# Fitting a nanobody to a bacterial endonuclease

Burying a charged side chain costs it its water, and a binder has to offer something in return. That is the problem posed by this site on a DNA/RNA non-specific endonuclease from Bacillales, where lysines, arginines and glutamates mingle with nonpolar side chains across helix, strand and loop. All structures and binding outcomes here are computed, not measured.

Target sequence: MSIQPKQGYTYTTDHYGRIVKVEASDLKYGEVKRNQYAQSNSGKPDRLSKDDGGHLIASIFKGSGDIDNLVPMNSQINRSGGKWYQLEQEWLAALRKDPPETVSVSIESIRYEGDSMRPTLFKIKYKIGDRRVKKVSIENKSGG

Starting nanobody: EVQLVESGGGLVQAGGSLRLSCVASGIDIDDYQMAWYRQPPGNERDWVATIFPYGTDYADSVKGRFTVSRDNAKNTLYLQMNSLEPEDTATYYCWDFESDIWGQGTLVTVSS

A model of the two together, with the target as the first chain:
């Protein structure tokens, strides 16, 4: 496994080069440029037809647009109303407070099946300000 | 043990209003991300609205007509539904994001 800091965020890969963990101990607010080619090609050939090239750390949190921050992500969980989207909206609301709350995020475990480059499960831990630590599991499928 | 109990559903004419309630136990809703979903007859559940500690979010189809809110003293989540349309006919469910627990649902029927 290797640890790669990017945009101040730490990424851990397994021996297949798949992202298995992301740490964003001080989540930032501010958008970076998207990479449409990287998003279209993330996780090929294991990407499904209804997948997005999903950011592990969204661009509005200064998540990198490069392939090392992208995984195939079911579009229902990633888009408006989906579990991944709603989690990001909670963090965004906290960062937009006056004064802003701090947000610490760890995508503690990104699970895969066999040698596939497509994640099956995301386990996320996060903390907003002085609130208790929250833990969430999201399956990489419609309904999460 | 998280438990969610919805109420307030019924029959209403198009253009009318209805307020749904979701009483929670086993969690302090002030600290939780909670949502309303609806299941139209013969269809999949659709997202309606979400409430966070620091904000709300709505599906485009209900924005401006529905308002999600909570009363922390009563540990109750509300959905105020105004300007109801026949396509709003569904069973409405309250959901806690962290526990992945659903209520039993409350039926809303909007007649034309």
């Amino acid at each position: 496994m290797s640890i790669q800091p990017k945009q101040g965020y730490t990424y851990t890969t397994d021996h297949y080069g798949r992202i298995v963990k992301v740490e964003a101990s001080d989540l930032k607010y501010g958008e970076v440029k998207r990479n449409q080619y990287a998003q279209s090609n993330s996780g090929k050939p294991d990407r499904l037809s209804k997948d997005d090239g999903g950011h592990l750390i969204a661009s509005i949190f200064k998540g990198s647009g490069d392939i090392d921050n992208l995984v195939p992500m079911n579009s229902q969980i990633n888009r408006s109303g989906g579990k991944w989207y709603q989690l990001e909206q909670e963090w965004l609301a906290a960062l937009r407070k006056d004064p802003p709350e701090t947000v610490s995020v760890s995508i503690e475990s990104i699970r895969y099946e066999g040698d596939s480059m497509r994640p099956t499960l995301f386990k996320i831990k996060y903390k907003i300000g002085d609130r208790r630590v929250k833990k969430v599991s999201i399956e990489n499928k419609s309904g999460g | 043990e998280v438990q969610l109990v919805e109420s307030g559903g019924g029959l209403v004419q198009a253009g009318g209003s209805l307020r749904l309630s979701c009483v929670a136990s086993g969690i302090d809703i002030d600290d939780y991300q909670m949502a309303w979903y609806r299941q139209p007859p013969g269809n999949e559940r659709d997202w309606v609205a979400t409430i966070f500690p620091y904000g709300t979010d709505y599906a485009d189809s209900v924005k401006g007509r529905f308002t999600v809110s909570r009363d922390n003293a009563k540990n109750t989540l509300y959905l105020q539904m105004n300007s109801l349309e026949p396509e709003d006919t569904a069973t409405y469910y309250c959901w806690d994001f962290e526990s992945d627990i659903w209520g039993q649902g409350t039926l809303v029927t909007v007649s034309s």

Numbering runs sequentially along each chain, not by an antibody scheme. Each round makes swaps in the incumbent, the best nanobody so far. Swapped residues always belong to the binder, and their contact partners to the target.

Round 1. Problem: Phe52, in CDR2, rests against Gln89 and Glu90 on the target's helix. How does the Phe52Leu variant bind compared with the incumbent? Solution: Far more weakly, by prediction, and with no reliable pose. Leucine offers less surface than a phenyl ring, which may matter in this particular background. The starting design stays.

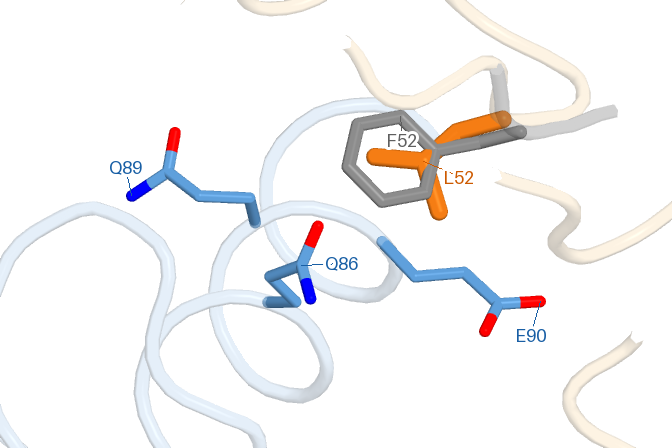
Phe52Leu overlaid on the incumbent's pose near Gln86, Gln89 and Glu90, with the old side chain gray, the new one orange and target residues blue. In every panel, a dashed line is a polar contact in that particular model; the text goes by what most predictions agree on, which may be fewer bonds.

Round 2. Problem: Tyr32, in CDR1, lies against Arg132 and hydrogen-bonds to it, while Phe52 covers Gln89 and Glu90. Before we order Tyr32Phe + Phe52Leu, does it hurt binding? Solution: Yes, predicted binding suffers badly, and no convincing complex forms. Phenylalanine lacks tyrosine's hydroxyl, but Phe52Leu already fares poorly alone, so we learn little about position 32.

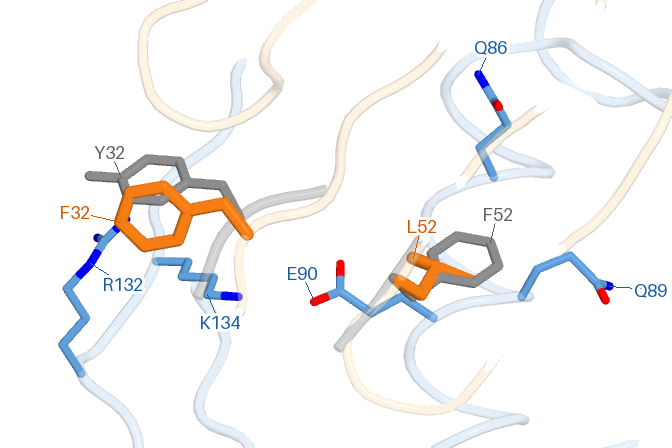
Tyr32Phe + Phe52Leu overlaid on the incumbent's pose near Gln89, Glu90, Arg132 and Lys134.

Round 3. Problem: Tyr54, in CDR2, touches Ala93, Ala94, Lys97, Glu101 and Ile128, and hydrogen-bonds to Arg131. Tyr32 holds Arg132. Does Tyr32Gly + Tyr54Asp improve recognition? Solution: No, modelled recognition worsens sharply, and the pose is uncertain. Two large rings vanish, and aspartate would bring a negative charge near the target's Glu101. Either swap could be responsible.

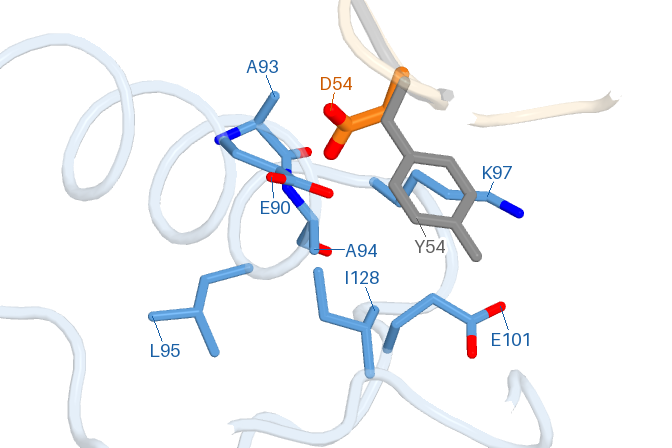
Tyr54Asp overlaid on the incumbent's pose near Ala93, Ala94, Lys97, Glu101 and Ile128.

Round 4. Problem: Asp31, in CDR1, forms salt bridges with Arg131, Arg132 and Lys134. Phe97, in CDR3, sits against Lys83, Leu87 and Val136. Verdict on Asp31Tyr + Phe97Val? Solution: Strongly detrimental in the prediction, with no dependable placement. The basic cluster plausibly misses its counter-charge, and valine may be too short for its patch, though the pair cannot separate these effects.

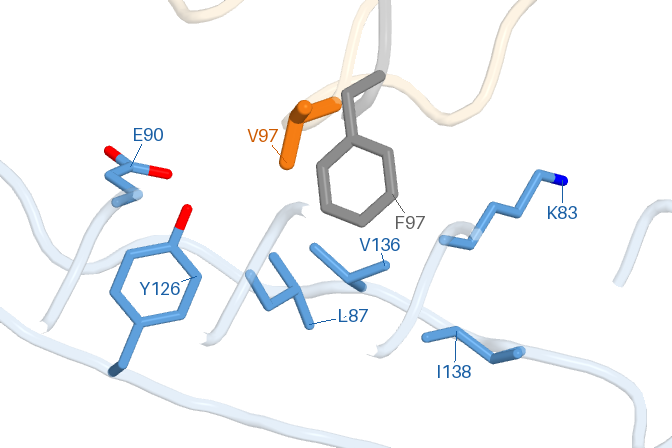
Phe97Val among the target's Lys83, Leu87, Tyr126 and Val136.

Round 5. Problem: Tyr54 spans the patch from Ala93 to Arg131, and Phe97 covers Leu87 and Val136. Is Tyr54Leu + Phe97Ser going to bind worse? Solution: Yes, it is expected to be much worse, and no clear pose emerges. Leucine cannot supply tyrosine's hydrogen bond, and small, polar serine seems a poor partner for nonpolar neighbours.

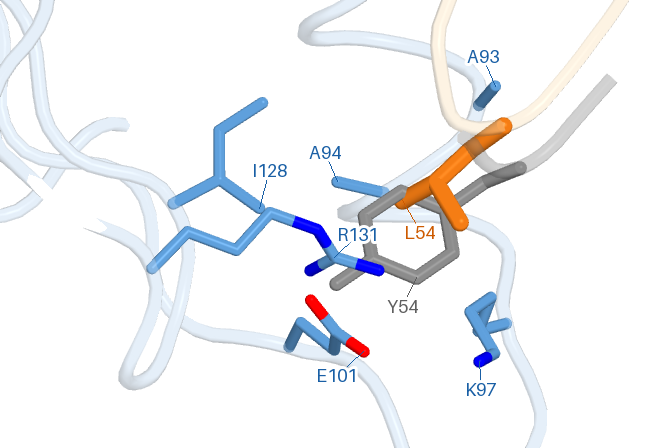
Tyr54Leu beside the target's Ala93, Ala94, Lys97, Glu101 and Arg131.

Round 6. Problem: Again Tyr54 lies over Ala93 and Ala94, and Phe97 over Leu87 and Val136. Would Tyr54Ala + Phe97Trp be expected to raise or lower binding? Solution: Lower it, most likely by a lot. With no trustworthy pose, we can only infer that alanine leaves a gap, that tryptophan crowds its patch, or both.

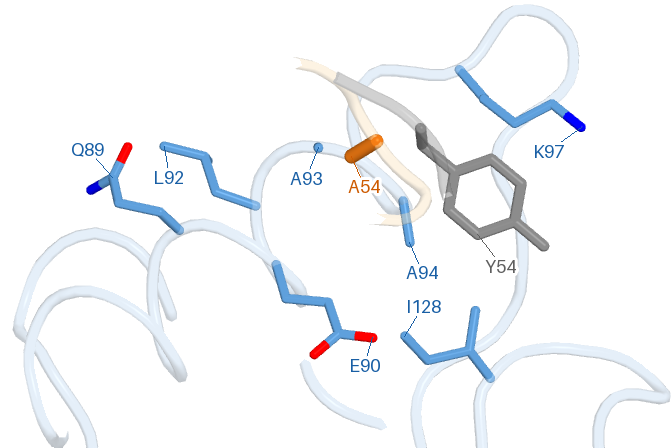
Tyr54Ala overlaid on the incumbent's pose near Glu90, Ala93, Ala94, Lys97 and Ile128.

Round 7. Problem: Pro53, in CDR2, contacts Glu90 and Arg131, while neighbouring Tyr54 hydrogen-bonds to that arginine. How does Pro53Tyr + Tyr54Met compare with the incumbent? Solution: It is predicted to bind far more weakly, without a settled pose. A tyrosine one position earlier apparently cannot stand in for Tyr54, and may be too bulky there.

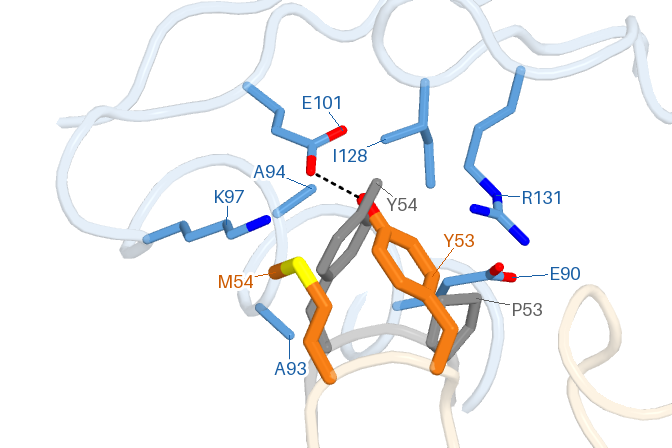
Pro53Tyr + Tyr54Met near the target's Glu90, Ala93, Lys97, Glu101 and Arg131.

Round 8. Problem: Gly55, in CDR2, only grazes Ala93. Before Gly55Arg goes on the order sheet, does it harm binding? Solution: Yes, computed binding drops steeply, and the pose is unreliable. So little contact hardly explains this. The loop may need glycine's backbone freedom, or there may be no room for arginine beside the helix.

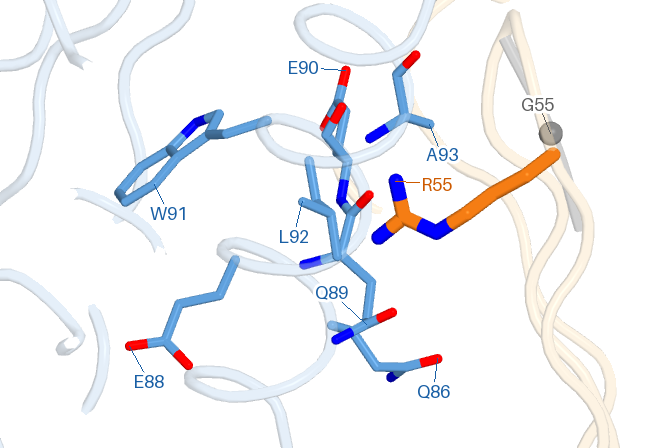
Gly55Arg overlaid on the incumbent's pose near Gln89, Glu90 and Ala93.

Round 9. Problem: Ser99, in CDR3, has no lasting contact with the target. Does Ser99Asn improve recognition? Solution: Yes, predicted recognition improves, and this becomes the incumbent. Asn99 makes no steady contact either, but the binder's adjacent Glu98 gains a hydrogen bond to the backbone of Lys135. The effect is probably indirect, through the shape of the loop.

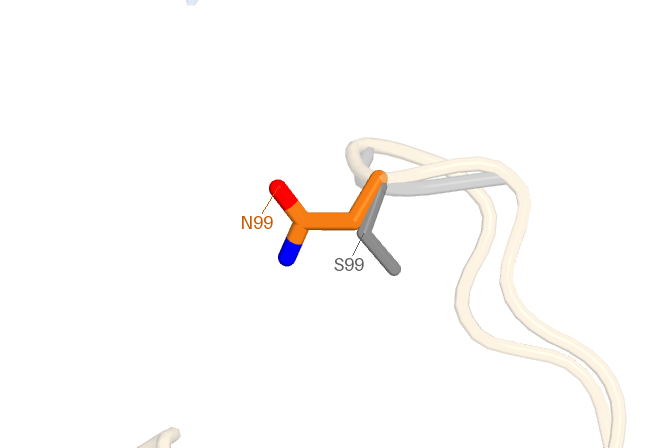
Ser99Asn, with no target residue close enough to be drawn.

Round 10. Problem: Pro53 now leans on Arg131, and Asp57, in CDR2, just brushes Tyr85, Gln86 and Gln89. Verdict on Pro53Val + Asp57Leu? Solution: Beneficial in the model, so both swaps carry forward. Val53 keeps the Arg131 contact, and Leu57 settles against Tyr85 and Gln89, plausibly covering surface that aspartate used poorly. The binder's Tyr37 and Tyr54 gain hydrogen bonds to Gln86 and Glu101 respectively, while a few contacts lapse, including Gln33's hydrogen bond to Glu90. Neither swap can claim the credit alone.

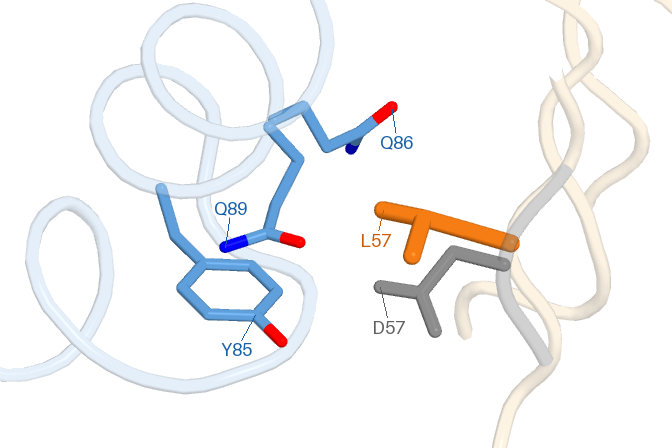
Asp57Leu beside the target's Tyr85, Gln86 and Gln89.

Round 11. Problem: Phe52 rests on Gln89 and Glu90, and Leu57 on Tyr85 and Gln89. Will Phe52Met + Leu57Glu bind worse? Solution: Yes, far worse by prediction, with no credible pose. Glutamate returns a charge to a spot where leucine packs, and flexible methionine may hold the helix less firmly.

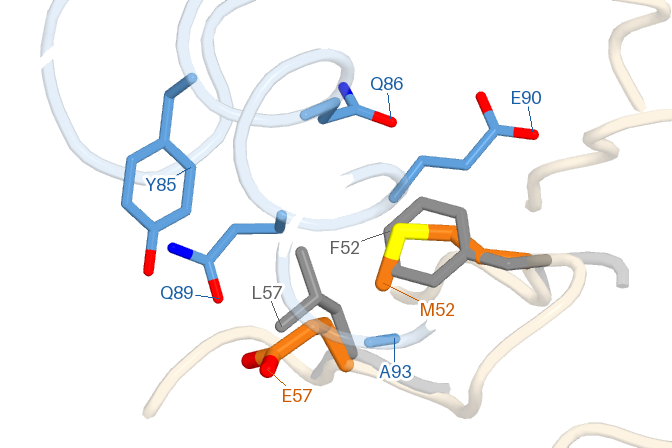
Phe52Met + Leu57Glu overlaid on the incumbent's pose near Tyr85, Gln89 and Glu90.

Round 12. Problem: Asp30, in CDR1, has a salt bridge to Arg131, and Phe52 still meets Gln89 and Glu90. Should Asp30Ser + Phe52Tyr raise or lower binding? Solution: Lower it substantially, the model suggests. Ser30 scarcely reaches Arg131, and the binder's Asp31 stops packing against Arg132. Tyr52 keeps its partners and adds a hydrogen bond to the Gln86 backbone. These contacts do not fully explain the drop, though burying a hydroxyl may cost more than that bond repays.

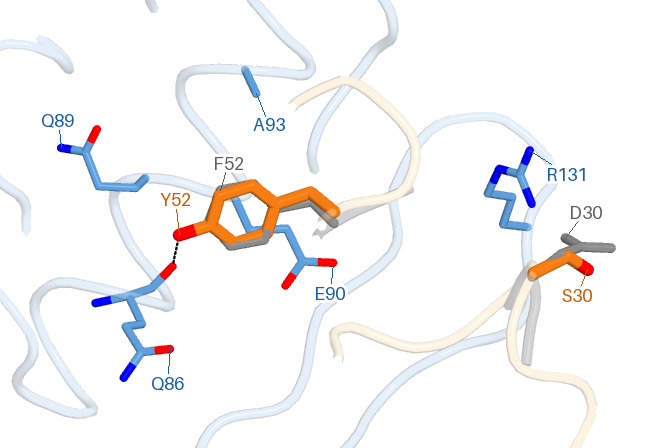
Asp30Ser + Phe52Tyr near the target's Gln86, Gln89, Glu90 and Arg131.

Round 13. Problem: Phe52 covers Gln89 and Glu90, while Phe97 covers Lys83, Leu87 and Val136. How does Phe52Leu + Phe97Leu bind compared with the incumbent? Solution: More tightly, by prediction, and it takes over. Both leucines keep the old partners, and Leu97 adds Gln86. The binder's Val53 gains a backbone hydrogen bond to Glu90 and its Tyr37 one to the Gly81 backbone, although Asp30's salt bridge is among the contacts lost. Slimmer side chains may let the surfaces seat differently. Phe52Leu alone fares badly in round 1, so its effect seems to depend on Leu97, the intervening swaps, or both.

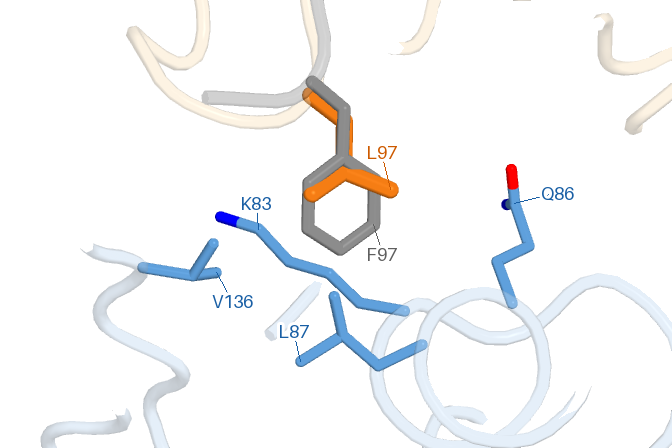
Phe97Leu among the target's Lys83, Gln86, Leu87 and Val136.

Round 14. Problem: In CDR1, Gln33 now only skims Glu90 and Tyr126, and Met34 has no regular target contact. Before we order Gln33Ile + Met34Leu, does it hurt binding? Solution: No, it is predicted to help, and both swaps stay. Ile33 packs against Glu90, probably using that side chain's carbon stem, while Leu34 still makes no steady contact. The binder also gains an Asp31 salt bridge to Lys134, a Tyr54 hydrogen bond to Arg131 and Trp47 packing on Ser80. Either swap may contribute.

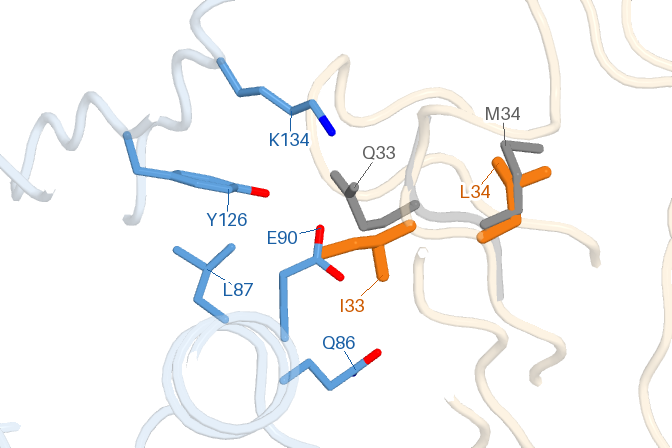
Gln33Ile + Met34Leu near the target's Leu87, Glu90, Tyr126 and Lys134.

Round 15. Problem: Asp30 lightly touches Arg131, and Asp100, in CDR3, lightly touches Lys83. Does Asp30Asn + Asp100Arg improve recognition? Solution: No, computed recognition worsens. Asn30 remains marginal, Arg100 puts a positive charge near Lys83, and the binder's Leu97 loses contact with Leu87. Repulsion is a likely cause, though Asp30Asn also removes an acid from beside a basic patch.

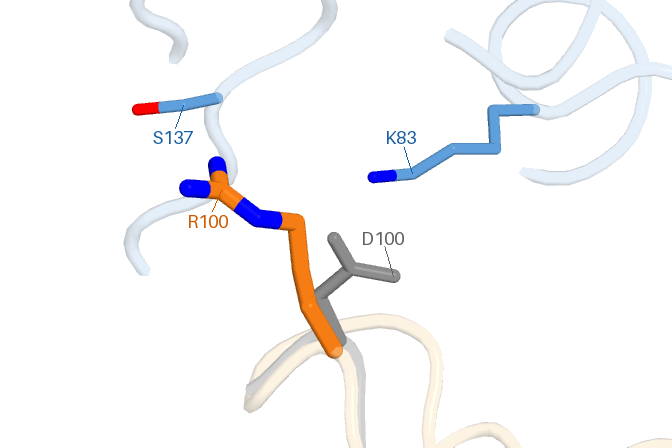
Asp100Arg near the target's Lys83 and Ser137.

The best design overall comes from round 14 and carries Gln33Ile + Met34Leu + Phe52Leu + Pro53Val + Asp57Leu + Phe97Leu + Ser99Asn. It has a confidently modelled interface and is predicted to bind far better than the start.

Final nanobody: EVQLVESGGGLVQAGGSLRLSCVASGIDIDDYILAWYRQPPGNERDWVATILVYGTLYADSVKGRFTVSRDNAKNTLYLQMNSLEPEDTATYYCWDLENDIWGQGTLVTVSS

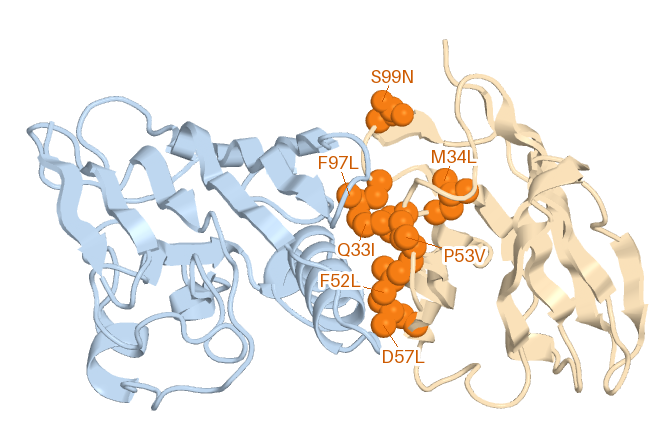
The final complex, with the target pale blue, the binder pale orange and side chains that differ from the start as orange spheres.

So what does this target want? At its cluster of Arg131, Arg132 and Lys134, the predictions favor acids, supplied by the binder's Asp31 and Glu98, with Tyr32 lying against Arg132. They also favor keeping Tyr54, which covers Ala93 and Ala94 and hydrogen-bonds to Glu101 and Arg131. Every variant replacing it fares much worse, though each carries another swap.

Along the target's helix from Lys83 to Glu90, the favored combination is aliphatic: Ile33, Leu52, Val53, Leu57 and Leu97. Around these, the binder's Tyr37 and Thr50 hydrogen-bond to Gln86, Trp47 covers Ser80 and Gly81, and Trp95 rests on Lys83. Asn99 appears to help indirectly.

The predictions disfavor arginine at binder position 55 and, less certainly because the swaps come in pairs, positive charge at 100, an acid at 57, tyrosine at 52 or 53, and much smaller or larger side chains at 97. They favor leucine at 52 only in the company of other swaps, so judge it together with the rest of the interface.